Engineer: How does this starting design, a 94-residue minibinder, sit on the POLO box domain of the Aedes aegypti kinase PLK4?

Target: AMKKCTIAGVGTAVQLSQGVVQVQFLDGATLSLIPIEQGGGVTFSPAVGSPLQHYSTQDNDALLPASLREKIGQMPAILRELNA

Starting design: LLYLLRRFERAVRSPRFRRYLRRFARAIRRFQEVLREMGPGALPPHVRLFFVNIYIAAMQPNPNPRIVLRAFLRMLRAAQRALREYRRRRRRRR

Modelled complex:
């Protein structure tokens, strides 16, 4: 029931039960998509050892760190590979 | 993003979403119109994140059609607000 893929130059993506998607990026960042039934948005750590922080779909883009904005831009390609 | 939108469109035509098919079709067309005018790359990150969340929900084995539709409509409203801002910035730069 779990899907996993490694995307060259990007990292490793895993789809867990209940629609949770997690990405471990090569640069040490981690991102976990929160199911919309649980409020949506994302938890994100920009680097190894950095704390996880939650960002909602209602946050203004200025409140999203630049590193997170970059990773969000990569998500469609990551999901394409995960669902291939 | 357009790749995922095509897959989303196919998913909501399945029997699970049948009750809401016309509303999904209309909402998707309106979202496509936003993307056509702005370009998919100009969609703000928070709206893109919202769509990504919705896409994942729709692809679950047992999606909840009402929750998916409601979320898509909220995302569409955010996309339309972004389009209005895009139009204002374009007008000021002329």
């Amino acid at each position: 029931a779990m899907k996993k893929c490694t995307i060259a130059g990007v990292g490793t993506a895993v789809q867990l039960s209940q629609g949770v998607v997690q990405v471990q990026f090569l640069d040490g960042a981690t991102l976990s998509l929160i199911p919309i039934e649980q409020g949506g948005g994302v938890t994100f750590s920009p680097a190894v050892g950095s704390p996880l922080q939650h960002y909602s779909t209602q946050d203004n883009d200025a409140l999203l760190p630049a590193s997170l904005r970059e990773k969000i831009g990569q998500m469609p390609a990551i999901l394409r590979e995960l669902n291939a | 993003l357009l790749y995922l939108l095509r897959r989303f469109e196919r998913a909501v035509r399945s029997p699970r979403f049948r009750r809401y098919l016309r509303r999904f079709a209309r909402a998707i067309r309106r979202f496509q119109e936003v993307l056509r005018e702005m370009g998919p790359g100009a969609l703000p990150p928070h709206v893109r994140l919202f769509f990504v969340n919705i896409y994942i929900a729709a692809m679950q084995p047992n999606p909840n059609p009402r929750i998916v539709l409601r979320a898509f409509l909220r995302m569409l409203r955010a996309a339309q607000r972004a389009l209005r801002e895009y139009r204002r910035r374009r007008r000021r730069r002329r």

Analyst: All structures and outcomes here are computed predictions, untested by experiment. The binder's third helix lays L49, V52 and I56 against a hydrophobic surface that includes target V21, L33, V42, I72 and L79. Binder H46 hydrogen-bonds to target D61, and binder N53 to the backbone of target G41. The first and fourth helices add flanking contacts.

Engineer: With that as the template, what does P45R do?

Analyst: Predicted binding is reduced. Early in the third helix, arginine keeps proline's contacts with target D61 and R69, adds hydrogen bonds and reaches target I72. Binder Q60 loses its bond to target G19, but the contacts give no clear cause.

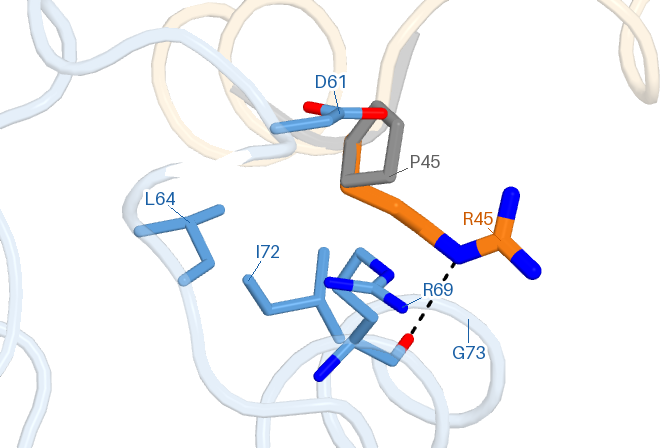
Binder P45R near target D61, R69 and I72, with the old side chain gray, the new one orange and target residues blue. Dashes in these pictures mark polar contacts in a single prediction; a bond that most other predictions lack is treated as absent in the text.

Engineer: And H46R/V52W?

Analyst: Predicted binding is essentially unchanged. Arginine forms a salt bridge with target D61, and tryptophan extends valine's contacts to target P76. Binder I56 loses touch with target G19 and L79, so gains and losses may cancel.

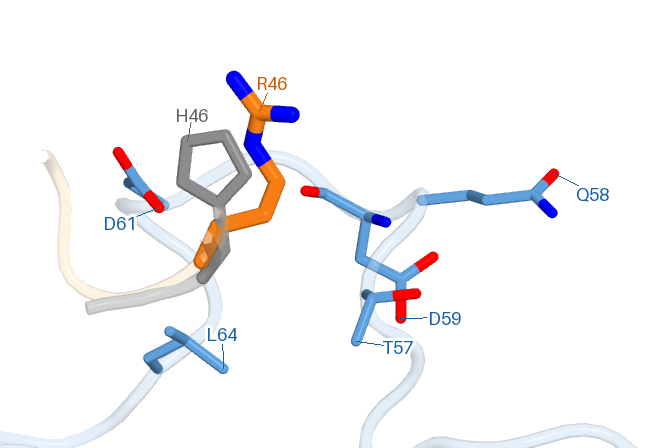
Binder H46R beside target T57, D59 and D61.

Engineer: What about V68I, in the fourth helix?

Analyst: It is expected to enhance affinity, and this variant becomes the template. Valine only grazes target I36, and isoleucine only grazes target E37. The benefit may be indirect, since binder N53 gains hydrogen bonds to the target backbone at I34 and I36.

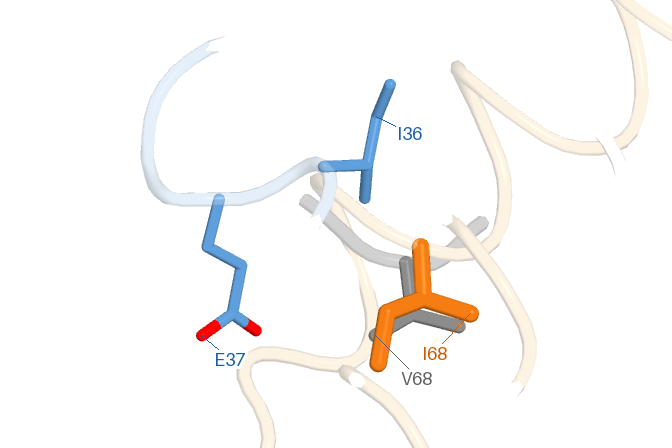
Binder V68I near target I36 and E37.

Engineer: How does H46N/N53L fare?

Analyst: Predicted affinity is lower. Leucine fits against target L33 and I36, but its side chain cannot reproduce asparagine's bonds to the backbone of target I34 and G41. Binder position 46 also loses its bonds to target D61, so either substitution could be responsible.

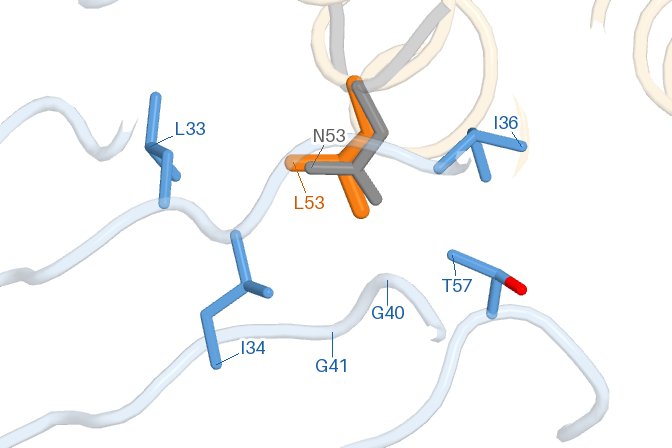
Binder N53L among target L33, I34, I36 and G41.

Engineer: What happens with P45K/F50N?

Analyst: Predicted binding stays about level. Lysine lies along target R69, I72 and G73, while asparagine gives up phenylalanine's packing against target I36 and T57. One change may offset the other.

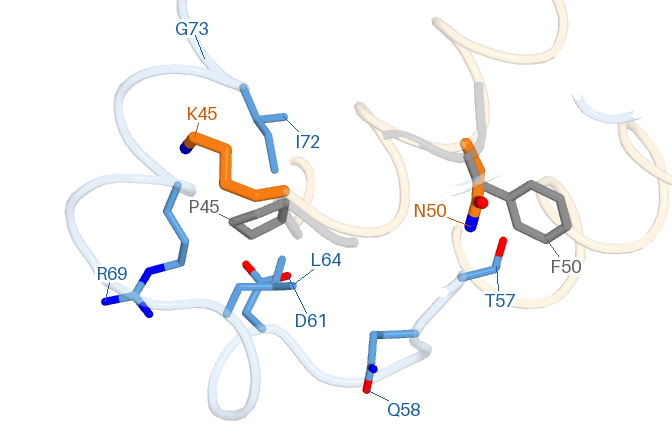
Binder P45K/F50N with target T57, D61, R69 and I72.

Engineer: And F50H?

Analyst: There is little change in predicted affinity. Histidine loses the contact with target I36 but stays against target T57 and bonds to its backbone, so a polar ring seems acceptable here.

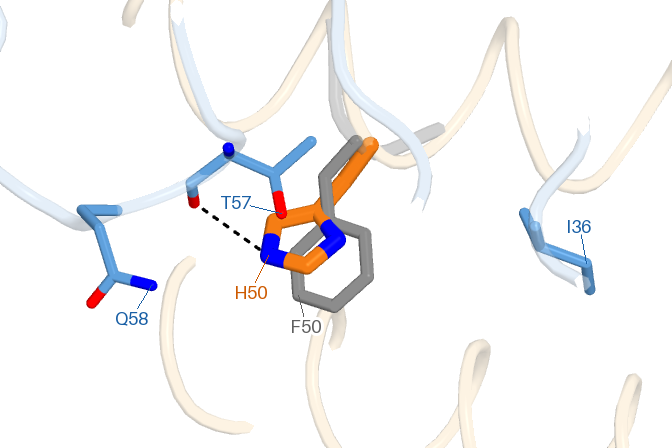
Binder F50H near target I36, T57 and Q58.

Engineer: What does H46F do?

Analyst: It leaves predicted binding unchanged. Phenylalanine loses histidine's side-chain bond to target D61 but keeps the backbone one and rests against target Q58 and D59. The side-chain bond looks dispensable.

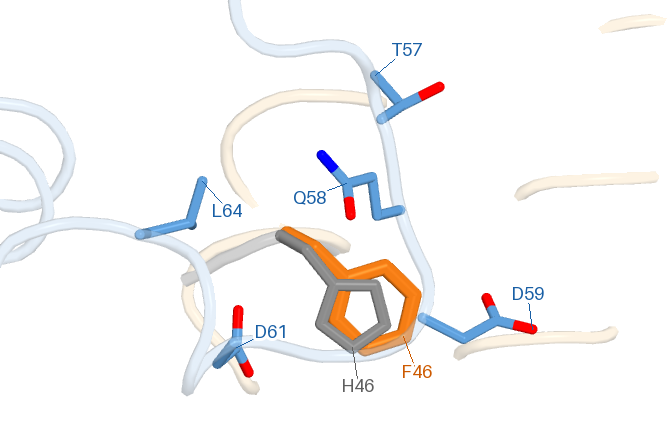
Binder H46F beside target Q58, D59 and D61.

Engineer: How about L4V/F50L?

Analyst: Predicted binding is slightly improved, and both substitutions enter the template. In the first helix, valine stays on target P76 and trades target L79 for R80. Leucine at binder position 50 keeps target T57 but releases I36, which binder N53 now touches. Neither substitution can be credited alone.

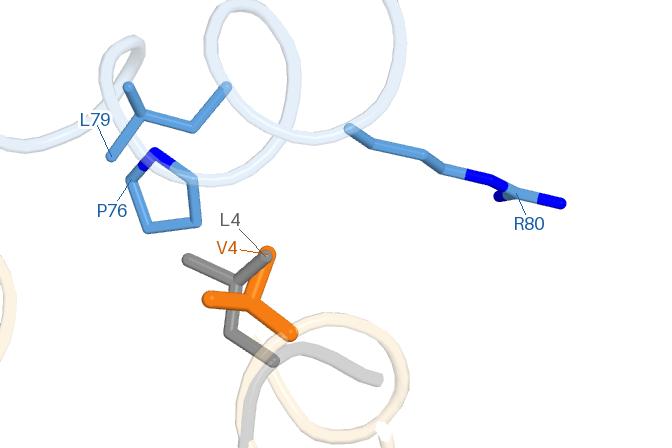
Binder L4V near target P76, L79 and R80.

Engineer: What comes of Y55L/I68N?

Analyst: Predicted affinity is far lower. In the template, binder Y55 lies against target L79 and N83, while binder I68 only brushes the target. The variant cannot be placed reliably, so there are no new contacts to explain the drop.

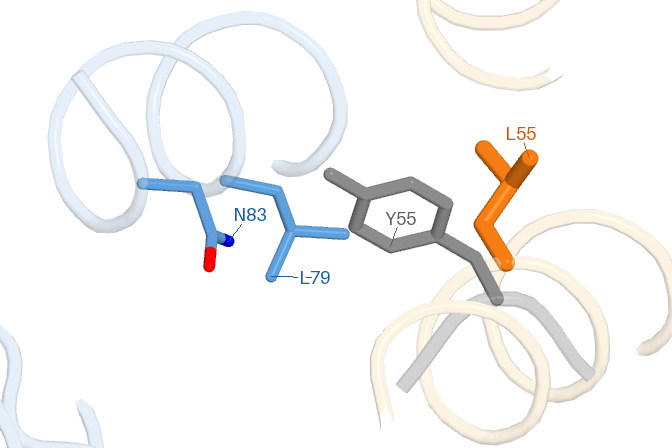
Binder Y55L with target L79 and N83.

Engineer: And P45K by itself?

Analyst: It is expected to reduce affinity sharply. Lysine again reaches target I72 and G73, while binder N53 loses its backbone bond with target I36. Proline may help set the start of the helix, but lysine is tolerated alongside F50N on an earlier template, so its cost seems to depend on context.

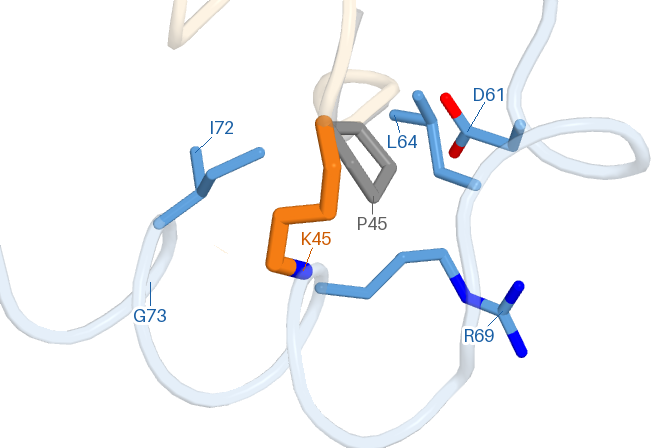
Binder P45K near target D61, R69, I72 and G73.

Engineer: What about R74Q?

Analyst: Predicted binding is about the same. Arginine reaches from the fourth helix to hydrogen-bond with target T57, whereas the shorter glutamine makes no lasting contact. That bond apparently contributes little.

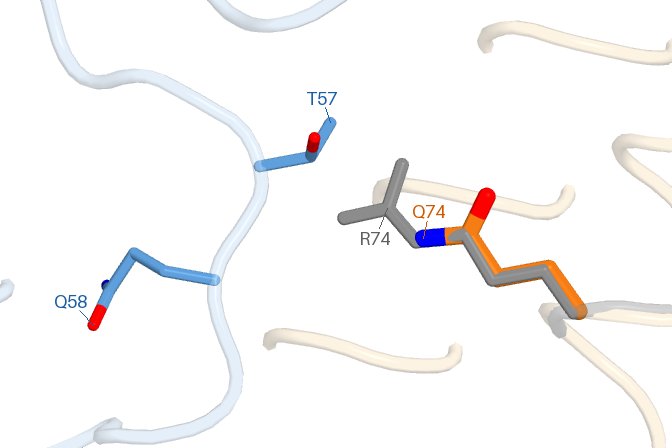
Binder R74Q near target T57 and Q58.

Engineer: How does R48L fare?

Analyst: Predicted affinity is higher, making this the template. Arginine lies across target I72, G73 and P76, and leucine retains the I72 and P76 contacts. With no contact gained, the likely reason is that leucine suits this nonpolar patch without the cost of partly burying a charge.

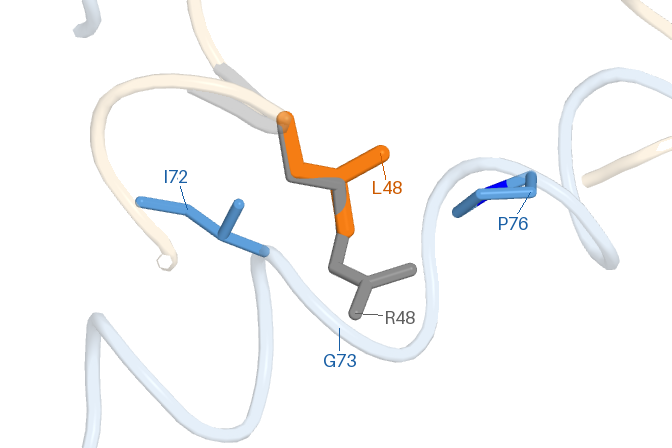
Binder R48L beside target I72, G73 and P76.

Engineer: And H46I/V47P?

Analyst: The pair reduces predicted binding. Isoleucine keeps the backbone bond to target D61 but loses histidine's other hydrogen bonds. Proline, replacing a valine with no stable target contact, only skims target D61. It may disturb the third helix, as binder L48 loses contact with target I72.

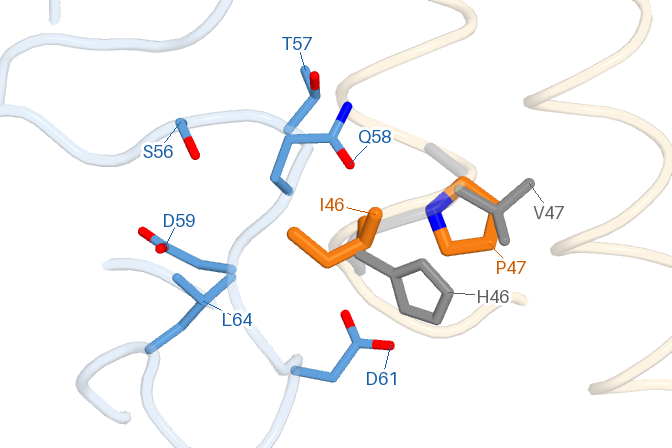
Binder H46I/V47P near target D59, D61 and L64.

Engineer: What does Y3N/I54Y do?

Analyst: Predicted binding is greatly reduced. Binder Y3 rests on target R80 and binder I54 on target I36, and neither replacement holds a target contact. Binder R7 also lets go of target N83. Asparagine may be too short or tyrosine too bulky, but their effects cannot be separated.

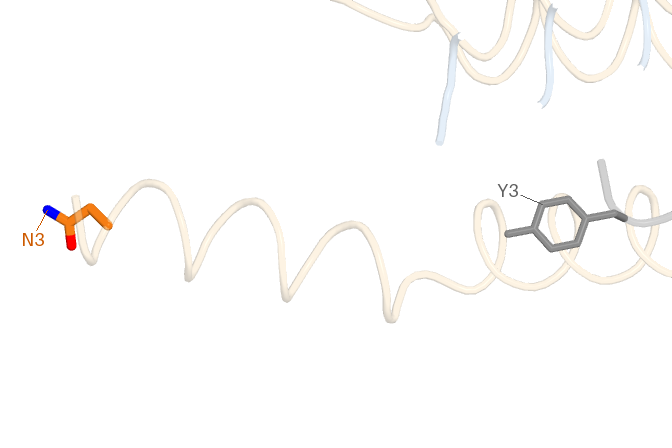
Binder Y3N, with the old binder laid onto the new pose and no target residue close enough to draw.

Engineer: What about H46I alone?

Analyst: Predicted affinity holds steady. Isoleucine touches target T57, D59, D61 and L64 and preserves the backbone bond to D61. This points to proline, alone or in combination, as the problem in H46I/V47P.

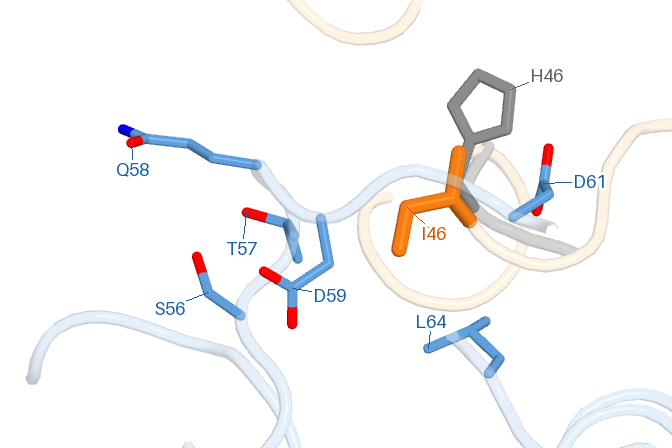
Binder H46I among target T57, D59, D61 and L64.

Engineer: And V52L?

Analyst: Predicted binding is effectively unchanged. Leucine keeps target L33 and exchanges target L79 for M75, apparently an even trade of hydrophobic contacts.

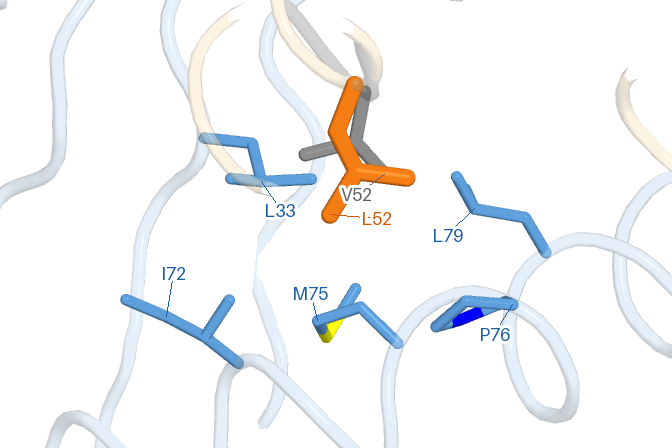
Binder V52L near target L33, M75 and L79.

Engineer: What happens with L21R, in the second helix?

Analyst: No real shift in affinity is expected. Neither side chain makes a persistent contact with the target, which probably explains the tolerance.

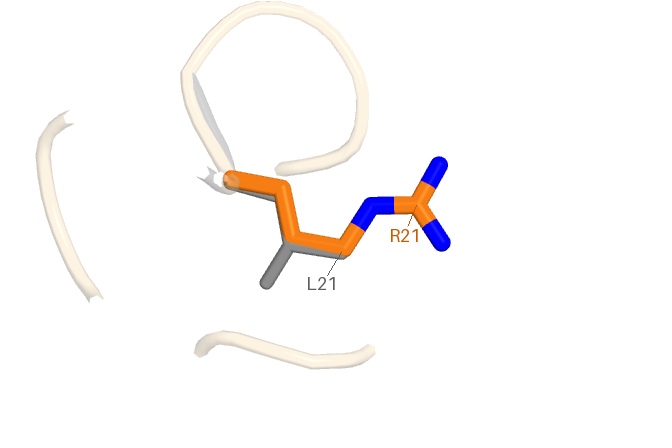
Binder L21R, with no target residue near enough to show.

Engineer: How about H46G?

Analyst: Predicted binding remains about the same. Glycine sheds histidine's side-chain contacts with target Q58, D59 and D61, leaving just the backbone bond to D61. The side chain thus seems to add little.

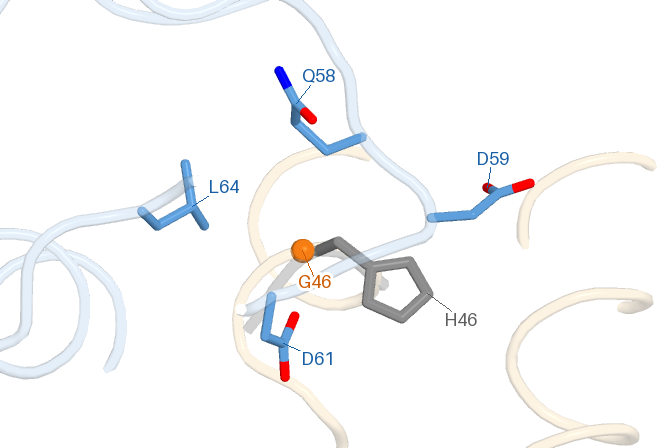
Binder H46G beside target Q58, D59 and D61.

Engineer: And I54V/Y55F?

Analyst: These leave predicted affinity unchanged. Valine still meets target I36, and phenylalanine still covers target L79 and N83. Tyrosine's hydrogen bond to target N83 disappears, suggesting that its hydroxyl is optional.

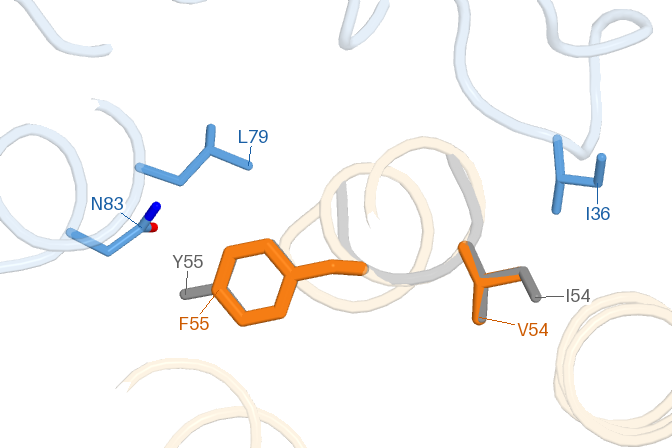
Binder I54V/Y55F with target I36, L79 and N83.

Engineer: Which design comes out best overall?

Analyst: The one carrying L4V/R48L/F50L/V68I. Its predicted binding is greatly improved over the start, and its interface is modelled with confidence.

Final design: LLYVLRRFERAVRSPRFRRYLRRFARAIRRFQEVLREMGPGALPPHVLLLFVNIYIAAMQPNPNPRIILRAFLRMLRAAQRALREYRRRRRRRR

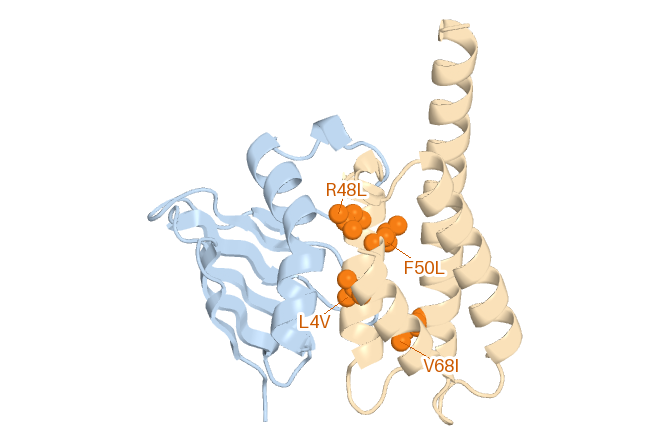
The final complex, with the target pale blue, the binder pale orange and side chains that differ from the start as orange spheres.

Engineer: So what does this target want from a binder?

Analyst: The predictions favor a helix with a largely hydrophobic face: binder L48 against target I72 and P76, and binder L49, V52 and I56 over target V21, L33, V42 and L79. Within that face, they favor keeping binder N53, whose amide bonds to the target backbone. Around it, they favor isoleucine at binder position 68 and, slightly, V4 together with L50.

Binder position 46 accepts many side chains, and positions 21, 50, 52 and 74 tolerate some change. A branched aliphatic residue at 54 and an aromatic ring at 55 preserve predicted binding. The predictions argue against replacing binder P45 with a long basic residue or putting proline at 47. They also disfavor H46N/N53L and especially Y55L/I68N and Y3N/I54Y, though the blame within each pair is unresolved.